# Replacements in a nanobody against a uracil-DNA glycosylase-like protein

The target is the uracil-DNA glycosylase-like domain-containing protein from Fibrisoma montanum.

Target sequence: MNELLALEYDRHLQTLYKLIDTNKEVNEQPSWPFFMCVSNEYIRAPKKLLVVGQETYGWNNNEPRPCVKEAMDLYRGFVSSNNFHNSPFWWFRQMLAERIGISVSVPYAEASLWTNLSKIDVNKKRPSDQLFDHTMQFFIQLLVHEIDIVKPDIVLITTANGKYNWHMNHYFSQYKNWAKKHLESSVYQLHSEKLPLNTFQIAHPNSLRFKKGKFTDKANSILDVIERNLTM

Starting nanobody, numbered sequentially along the chain: QVQLQESGGGLVQAGGSLRLSCAASGSDLDGKPMGWYRQAPGKEREFVAAILSGGSLFYADSVKGRFTISRDNAKNTVYLQMNSLKPEDTAVYYCAVHDDYDIDEDYWGQGTQVTVSS

Predicted complex (target, then binder):
């Protein structure tokens, strides 16, 4: 898996750098590309879960720009050094992994994968509108290729409450059977020839902090809807 | 609730020009993606042009260099200037407003017919 990911990222790296340089504002300092690595825990998992965030919060932006190996090594170092992340995104990801039975015996070595729709951030935030708008179709295509390589059984996309929806619709509408089915609550199921059957979209879990009640009760309500709609 | 009304369609000879307008009511359009789509008889609806929340412009390859999308926020109106029209551009043209911040808030107009004769 990691050799195939590296080949895929290497095929696209120079195109990505050209897109960034053409579209960034004069004083933007974009991060290194967020290129994921597969762990042994994911490979051994009985069900393969991929969770897709929005963008990183202050990824490395040191010069010179990385090669693919350096970018993937940064990801590997980050996920290996962090047993837990104390944020709603991490808590929700862990709760889902527990629900589907993949995180019983190794709580800090997650049996799931993490990536983002935006493979870059700028100053701990989403890139400028011009940079964001002109890189997002490329990043969605890259996500589809990542999915083809790592072959998740379940994909959770946490971008329903961000500036991603036009880009998602524009990208997938060029392929057959694109549909976005509203389930109960604010859970969507995404249908495309390019996506696994069990692909769901929700608002980013941070948004649950601004709603009434306990996070775990709200998260469990969303998880109940996802679990009821799994085709396994 | 957003309501969209397209206008400016009609019959035109090949090589001619038309300007479509899409007036919106019931919402602040500032910062929302807006687009034009078209549907020829017996075909699926296809993307034509969009102006995104940051002002970024997108065009289908088939219309690049001939069509120009623009927005007048003061009038809550989006325009499609169509130049060098071809018979293949014959379709019903739909205006759409998309919501980047809420999951299913796409709004569509009723469409305006554009017919390009040879």
């Amino acid at each position: 898996m990691n050799e195939l990911l590296a080949l895929e990222y290497d095929r696209h790296l120079q195109t990505l750098y050209k897109l960034i340089d053409t579209n960034k504002e004069v004083n933007e300092q974009p991060s290194w590309p967020f290129f994921m690595c597969v762990s042994n825990e994911y490979i051994r998992a009985p069900k393969k879960l991929l969770v897709v965030g929005q963008e990183t919060y202050g990824w490395n932006n040191n010069e010179p720009r990385p090669c693919v190996k350096e970018a993937m090594d940064l990801y590997r170092g980050f996920v290996s050094s962090n047993n837990f992340h104390n944020s709603p995104f991490w808590w929700f990801r862990q709760m889902l992994a527990e629900r589907i039975g993949i995180s019983v015996s190794v709580p800090y070595a997650e049996a799931s994968l993490w990536t983002n729709l935006s493979k870059i951030d700028v100053n701990k935030k989403r890139p400028s509108d011009q940079l964001f708008d002109h890189t997002m179709q490329f990043f969605i295509q890259l996500l589809v290729h990542e999915i083809d390589i790592v072959k998740p059984d379940i994909v959770l996309i946490t971008t329903a409450n961000g500036k991603y929806n036009w880009h998602m619709n524009h990208y997938f509408s060029q392929y057959k059977n694109w549909a976005k089915k509203h389930l109960e609550s604010s859970v969507y199921q995404l249908h495309s020839e390019k996506l696994p059957l069990n692909t769901f979209q929700i608002a980013h879990p941070n948004s649950l902090r601004f709603k009434k009640g306990k996070f775990t009760d709200k998260a469990n309500s969303i998880l109940d809807v996802i679990e009821r709609n799994l085709t396994m | 609730q957003v309501q969209l009304q397209e206008s400016g369609g009609g019959l035109v000879q090949a090589g001619g020009s038309l300007r479509l307008s899409c007036a919106a009511s019931g919402s602040d359009l500032d910062g929302k993606p807006m687009g034009w789509y078209r549907q020829a008889p017996g075909k699926e609806r296809e993307f034509v042009a969009a102006i995104l929340s940051g002002g970024s412009l997108f065009y289908a390859d088939s219309v690049k260099g001939r069509f120009t999308i623009s927005r007048d926020n003061a009038k809550n109106t989006v325009y499609l200037q169509m130049n060098s029209l071809k018979p293949e551009d014959t379709a019903v043209y739909y205006c759409a407003v998309h919501d980047d911040y809420d999951i299913d808030e796409d709004y569509w107009g009723q469409g305006t017919q554009v017919t390009v004769s040879s």

The structures and binding effects described here are all computed predictions, and none has been measured.

## L52F

Problem: What happens when L52F puts an aromatic ring into the binder's CDR2?

Solution: The mutant is far inferior to the starting design by the score. Leu52 rests against the target's Asp133 and Trp166, whereas phenylalanine leaves no reliable binding pose. The ring is probably too bulky for this space, and leucine stays.

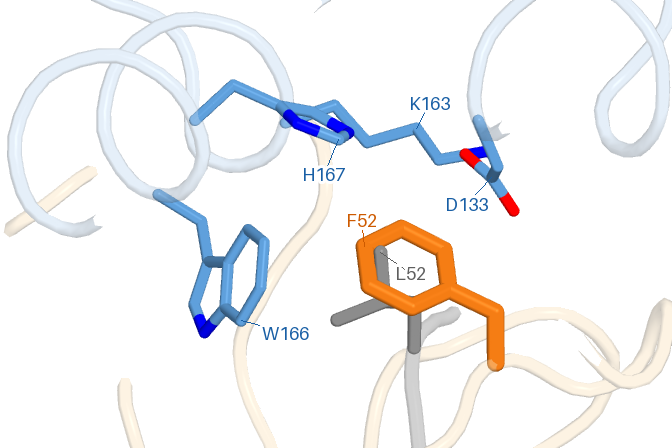
L52F, with the old side chain gray, the new one orange, and target Asp133, Lys163, Trp166 and His167 blue. Only one of the repeated predictions is pictured each time, with dashes for its possible hydrogen bonds; the description keeps to bonds found in a majority of the models.

## D99T

Problem: D99T removes a negative charge from CDR3. Does it matter?

Solution: By the score the mutant is inferior, so Asp99 remains. Aspartate only grazes the target's Asn165, and threonine makes no lasting contact. So small a difference hardly explains the result.

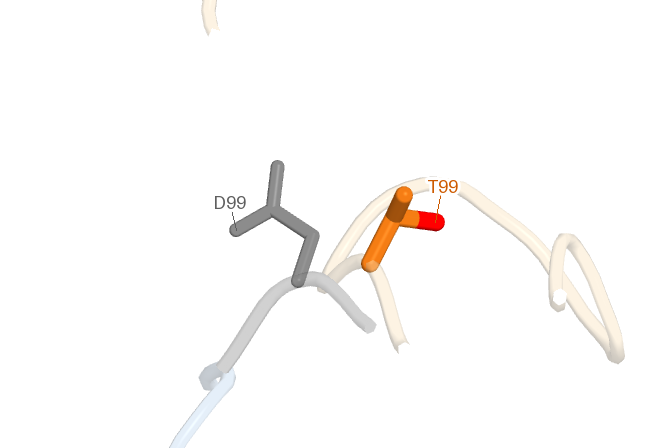
D99T, with no target residue close enough to draw.

## D104R

Problem: How does D104R, a charge reversal in CDR3, fare?

Solution: It is about level with the starting design and is not kept. Asp104 brushes the target's Lys180, His182 and Tyr188, while arginine brushes only Tyr188. The binder's Asp99 gains a backbone hydrogen bond to target Asn165, without evident net benefit.

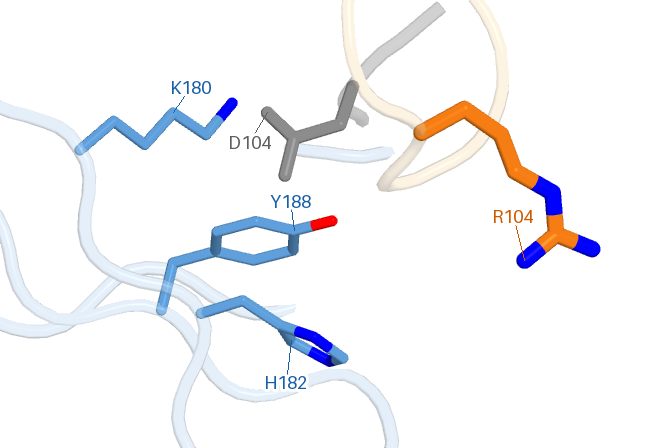
D104R beside target Lys180, His182 and Tyr188.

## D104L

Problem: And if D104L makes the same position hydrophobic?

Solution: The score is essentially unchanged, and Asp104 stays. Leucine only skims the target's Lys180 and Tyr188, suggesting that this position contributes little in the present pose.

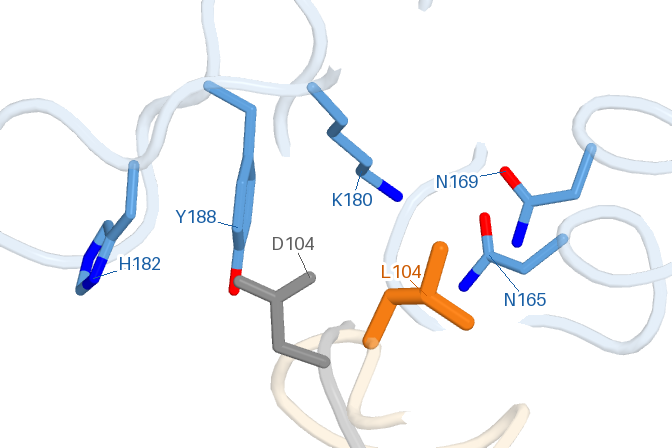
D104L with target Asn165, Asn169, Lys180, His182 and Tyr188.

## S56F

Problem: What follows when S56F exchanges a small CDR2 serine for phenylalanine?

Solution: The result is far inferior by the score and is discarded. Ser56 sits against the target's Asp133 and hydrogen-bonds to it, but the mutant cannot be placed with confidence. Phenylalanine has no hydroxyl to offer and may crowd the helix.

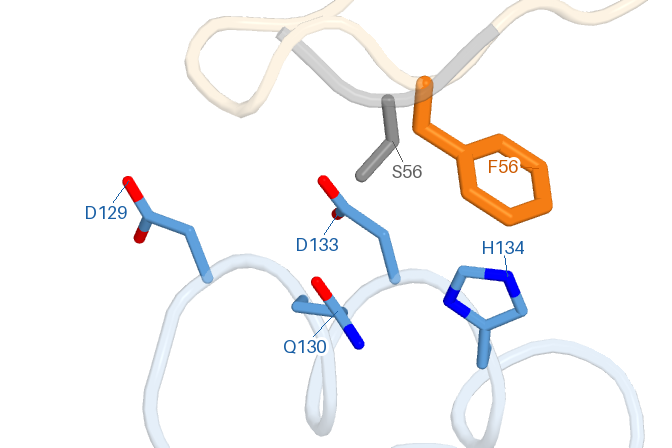
S56F near target Asp129, Gln130, Asp133 and His134.

## S53R

Problem: S53R adds a long, positive side chain to CDR2. What is the effect?

Solution: Superior by the score, this mutant becomes the best design so far. Ser53 hydrogen-bonds to the target's Lys163, yet arginine has no persistent target contact, so the contacts leave the gain unexplained. Arg53 is carried forward.

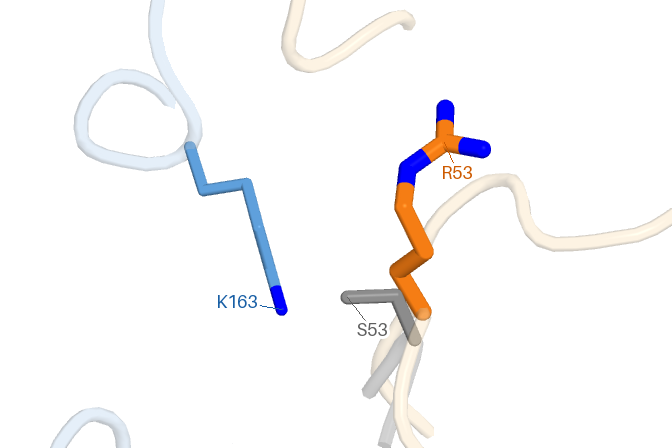
S53R with target Lys163.

## F58H

Problem: How does F58H, which gives CDR2 a smaller, more polar ring, compare with the best design so far?

Solution: It is far inferior by the score. Phe58 lies against the target's Asp133, His134, Trp166 and His167, and with histidine no dependable pose emerges. Bridging these two helical stretches seems to need the hydrophobic ring, which is retained.

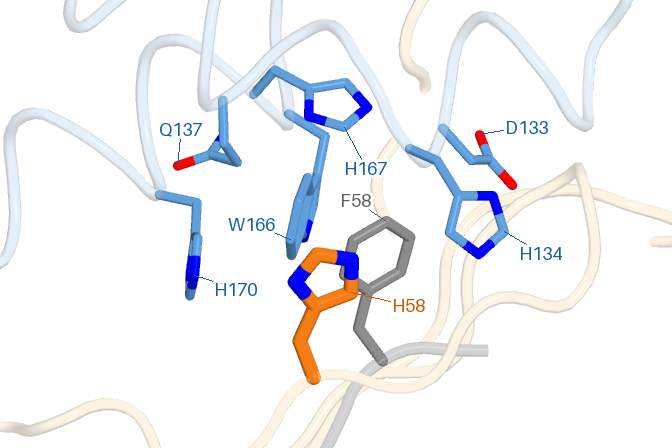
F58H among target Asp133, His134, Trp166 and His167.

## S56K

Problem: What does a positive charge do in CDR2 when introduced by S56K?

Solution: It makes the mutant far inferior by the score, and serine stays. Lysine could in principle pair with the target's Asp133, serine's hydrogen-bond partner, but no convincing pose results. Together with S56F, this suggests that the site needs a small side chain.

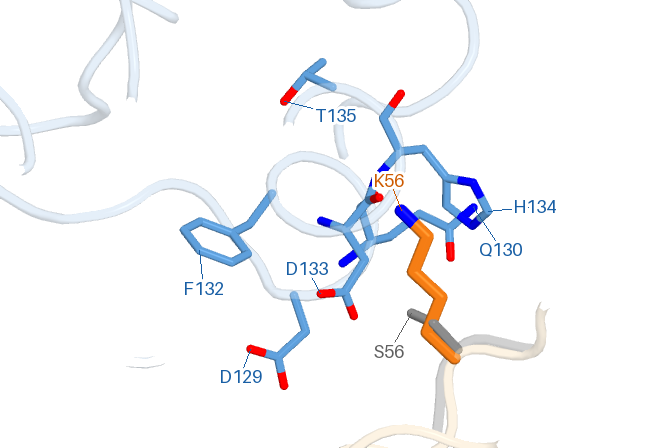
S56K laid onto the earlier design's pose, near target Asp129, Gln130, Asp133 and His134.

## L29V

Problem: Does shortening a CDR1 side chain with L29V make a difference?

Solution: The mutant is comparable by the score and is not adopted. Neither leucine nor valine steadily touches the target, which probably accounts for the tie.

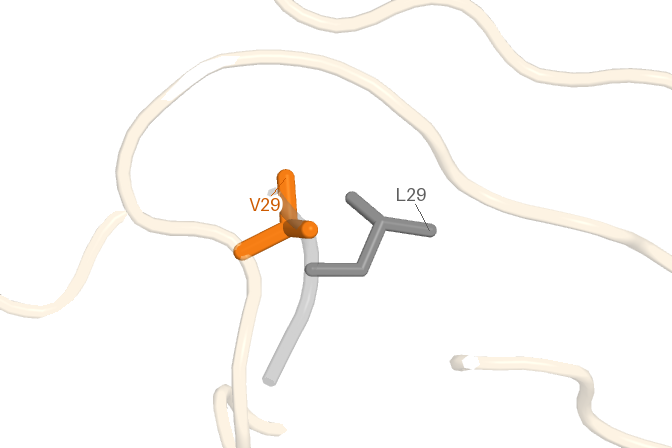
L29V, with no target residue within drawing range.

## I103T

Problem: I103T makes a CDR3 residue smaller and polar. Which way does the design move?

Solution: The mutant is superior by the score, and Thr103 joins Arg53 in the best design so far. Ile103 leans on the target's Lys180 and Tyr188, with a backbone hydrogen bond to Lys180, while threonine merely grazes Tyr188. However, the binder's His98 and Asp104 now pack against target Asn165. Releasing one contact may let the loop settle better elsewhere.

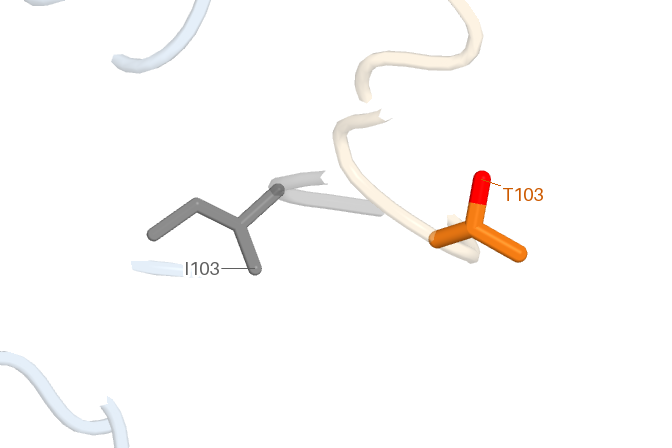
I103T, with the old binder laid onto the new pose and no target residue near enough to draw.

## G54L

Problem: What happens when G54L gives a CDR2 glycine a side chain?

Solution: By the score this replacement is far inferior, and it is dropped. Gly54 lightly touches the target's Asp129, whereas the mutant has no trustworthy pose. Leucine may not fit, or the loop may need glycine's backbone flexibility.

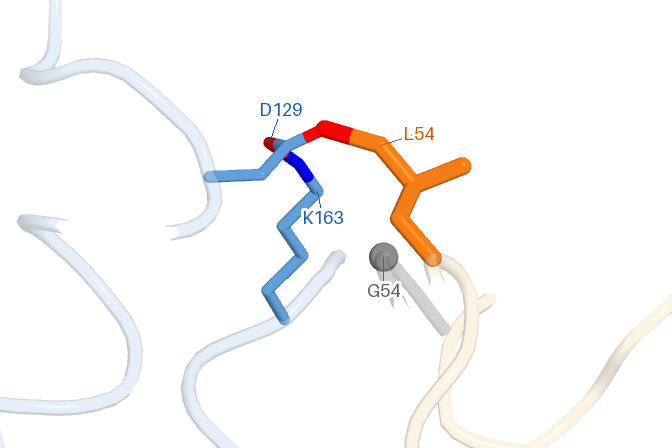
G54L with target Asp129 and Lys163.

## D100T

Problem: How does CDR3 respond to the neutral, branched side chain of D100T?

Solution: The mutant is inferior by the score, so aspartate stays. Asp100 makes a backbone-to-backbone hydrogen bond with the target's Gly162 and a backbone hydrogen bond to its Asn165. Threonine keeps only the second, although it packs against target Asn165 and Trp166. The binder's His98 also loses its packing against Asn165, and these losses apparently outweigh the additions.

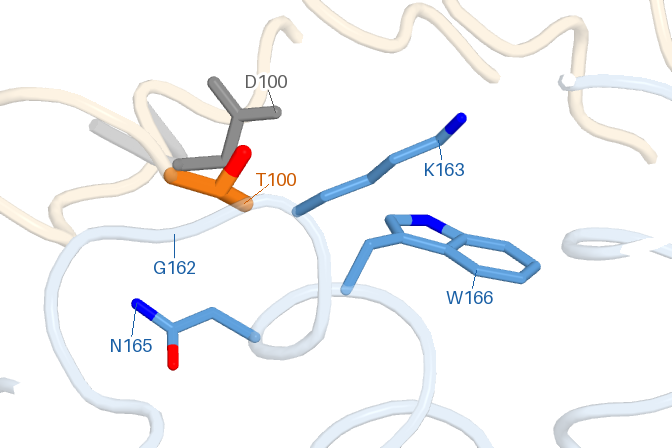
D100T beside target Gly162, Lys163, Asn165 and Trp166.

## D104E

Problem: D104E lengthens a CDR3 acid by one carbon. What comes of it?

Solution: It proves inferior by the score and is set aside. Asp104 by now packs against the target's Asn165 and Lys180, hydrogen-bonds to Asn169 and forms a salt bridge with Lys180. Glutamate keeps the packing and the bridge but shifts its hydrogen bond to Asn165.

Elsewhere in the binder, His98 loses its packing and Asp100 its backbone bond to target Asn165, and Tyr101 comes away from target Gly162. The extra length probably displaces the loop.

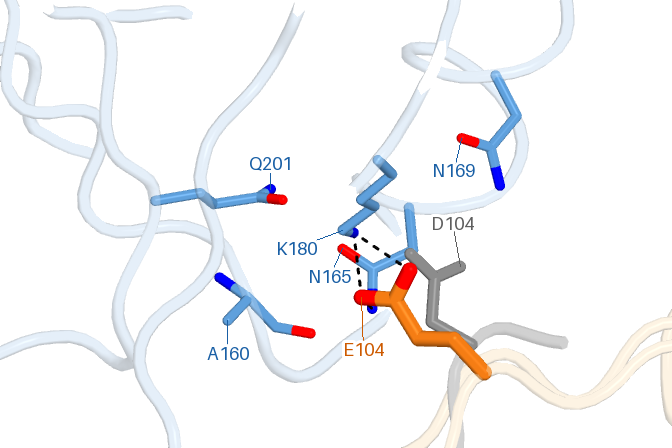
D104E with target Asn165, Asn169 and Lys180.

## H98R

Problem: What does H98R do at the start of CDR3?

Solution: It yields a design far inferior by the score, and histidine is kept. His98 rests on the target's Asn165 and Trp166 and hydrogen-bonds to Asn169. Arginine touches Trp166 and Asn169 without that bond. Binder Phe58 also loses its packing against target His134, and binder Asp104 against target Asn165, so the longer side chain seems to disturb both loops.

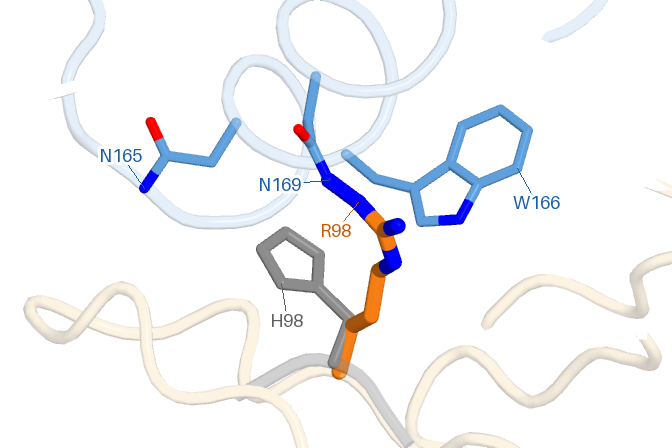
H98R near target Asn165, Trp166 and Asn169.

## D100V

Problem: How does a purely hydrophobic side chain fare in CDR3 with D100V?

Solution: The mutant is far inferior by the score and is not kept. Valine packs against the target's Asn165 and preserves the backbone bond to it but, like threonine, loses the bond with target Gly162. Both residues branch close to the backbone, which may strain the loop. The contacts do not explain why valine costs more.

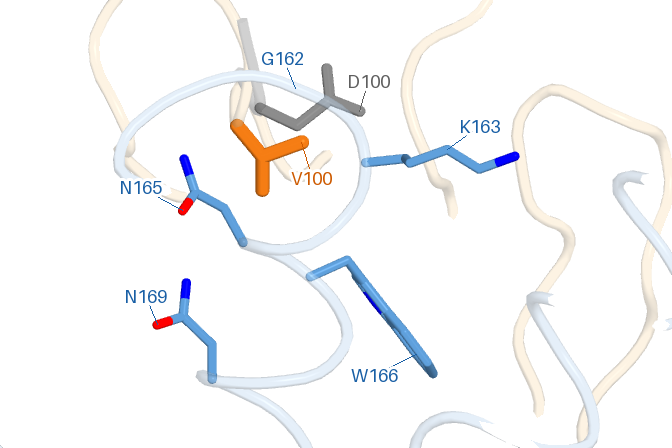
D100V with target Gly162, Asn165, Trp166 and Asn169.

## Y101D

Problem: What results when Y101D trades a CDR3 ring for a short acid?

Solution: By the score the mutant is inferior, and tyrosine remains. Tyr101 lies against the target's Gly162 and Lys163, whereas aspartate holds no steady contact, despite a charge that could suit lysine. The binder's Asp100 also loses its backbone bond to target Asn165, so the ring may help position its neighbour.

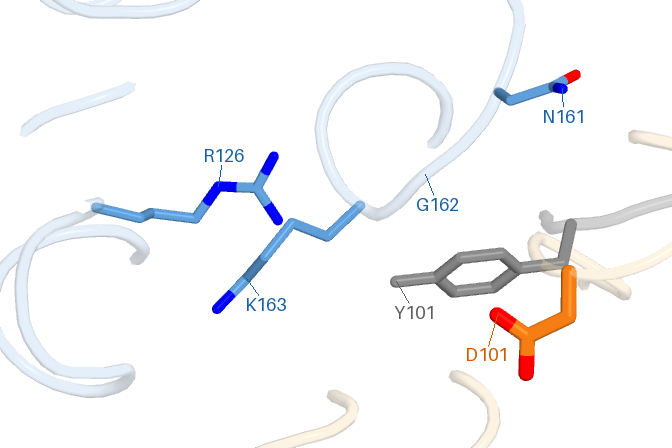
Y101D near target Arg126, Asn161, Gly162 and Lys163.

## The resulting design and what the target favors

The best design overall is S53R/I103T, which is far superior to the start by the score. Its interface is predicted with moderate confidence.

Final sequence: QVQLQESGGGLVQAGGSLRLSCAASGSDLDGKPMGWYRQAPGKEREFVAAILRGGSLFYADSVKGRFTISRDNAKNTVYLQMNSLKPEDTAVYYCAVHDDYDTDEDYWGQGTQVTVSS

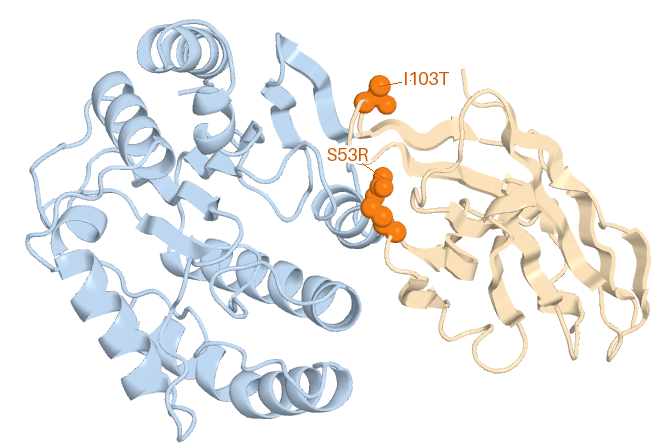
The whole final complex, with the target pale blue, the binder pale orange and the S53R/I103T side chains as orange spheres.

The predictions favor a closely fitted hydrophobic surface over the target's helices. The binder's Pro33, Ala50, Leu52, Phe58 and His98 gather around target Trp166, and framework Phe47 meets target His170. In CDR2, the preferred residues are leucine at 52, glycine at 54, a small hydrogen-bonding serine at 56 facing target Asp133, and a hydrophobic ring at 58. Arginine is favored over serine at 53, for reasons the contacts do not reveal.

In CDR3, the predictions favor a polar network. The binder's His98 and Asp104 bond to target Asn169, and Asp104 also pairs with target Lys180. Binder Asp100 makes backbone bonds to target Gly162 and Asn165, while the ring of binder Tyr101 covers target Gly162 and Lys163. Threonine at 103 appears to suit this arrangement better than isoleucine.

For predicted binding, avoid added bulk at binder positions 52, 54 and 56, a polar ring at 58, arginine at 98, threonine at 99, threonine or valine at 100, and aspartate at 101. Position 104 tolerates very different side chains while it is loosely engaged, but once it joins the network, even glutamate is disfavored.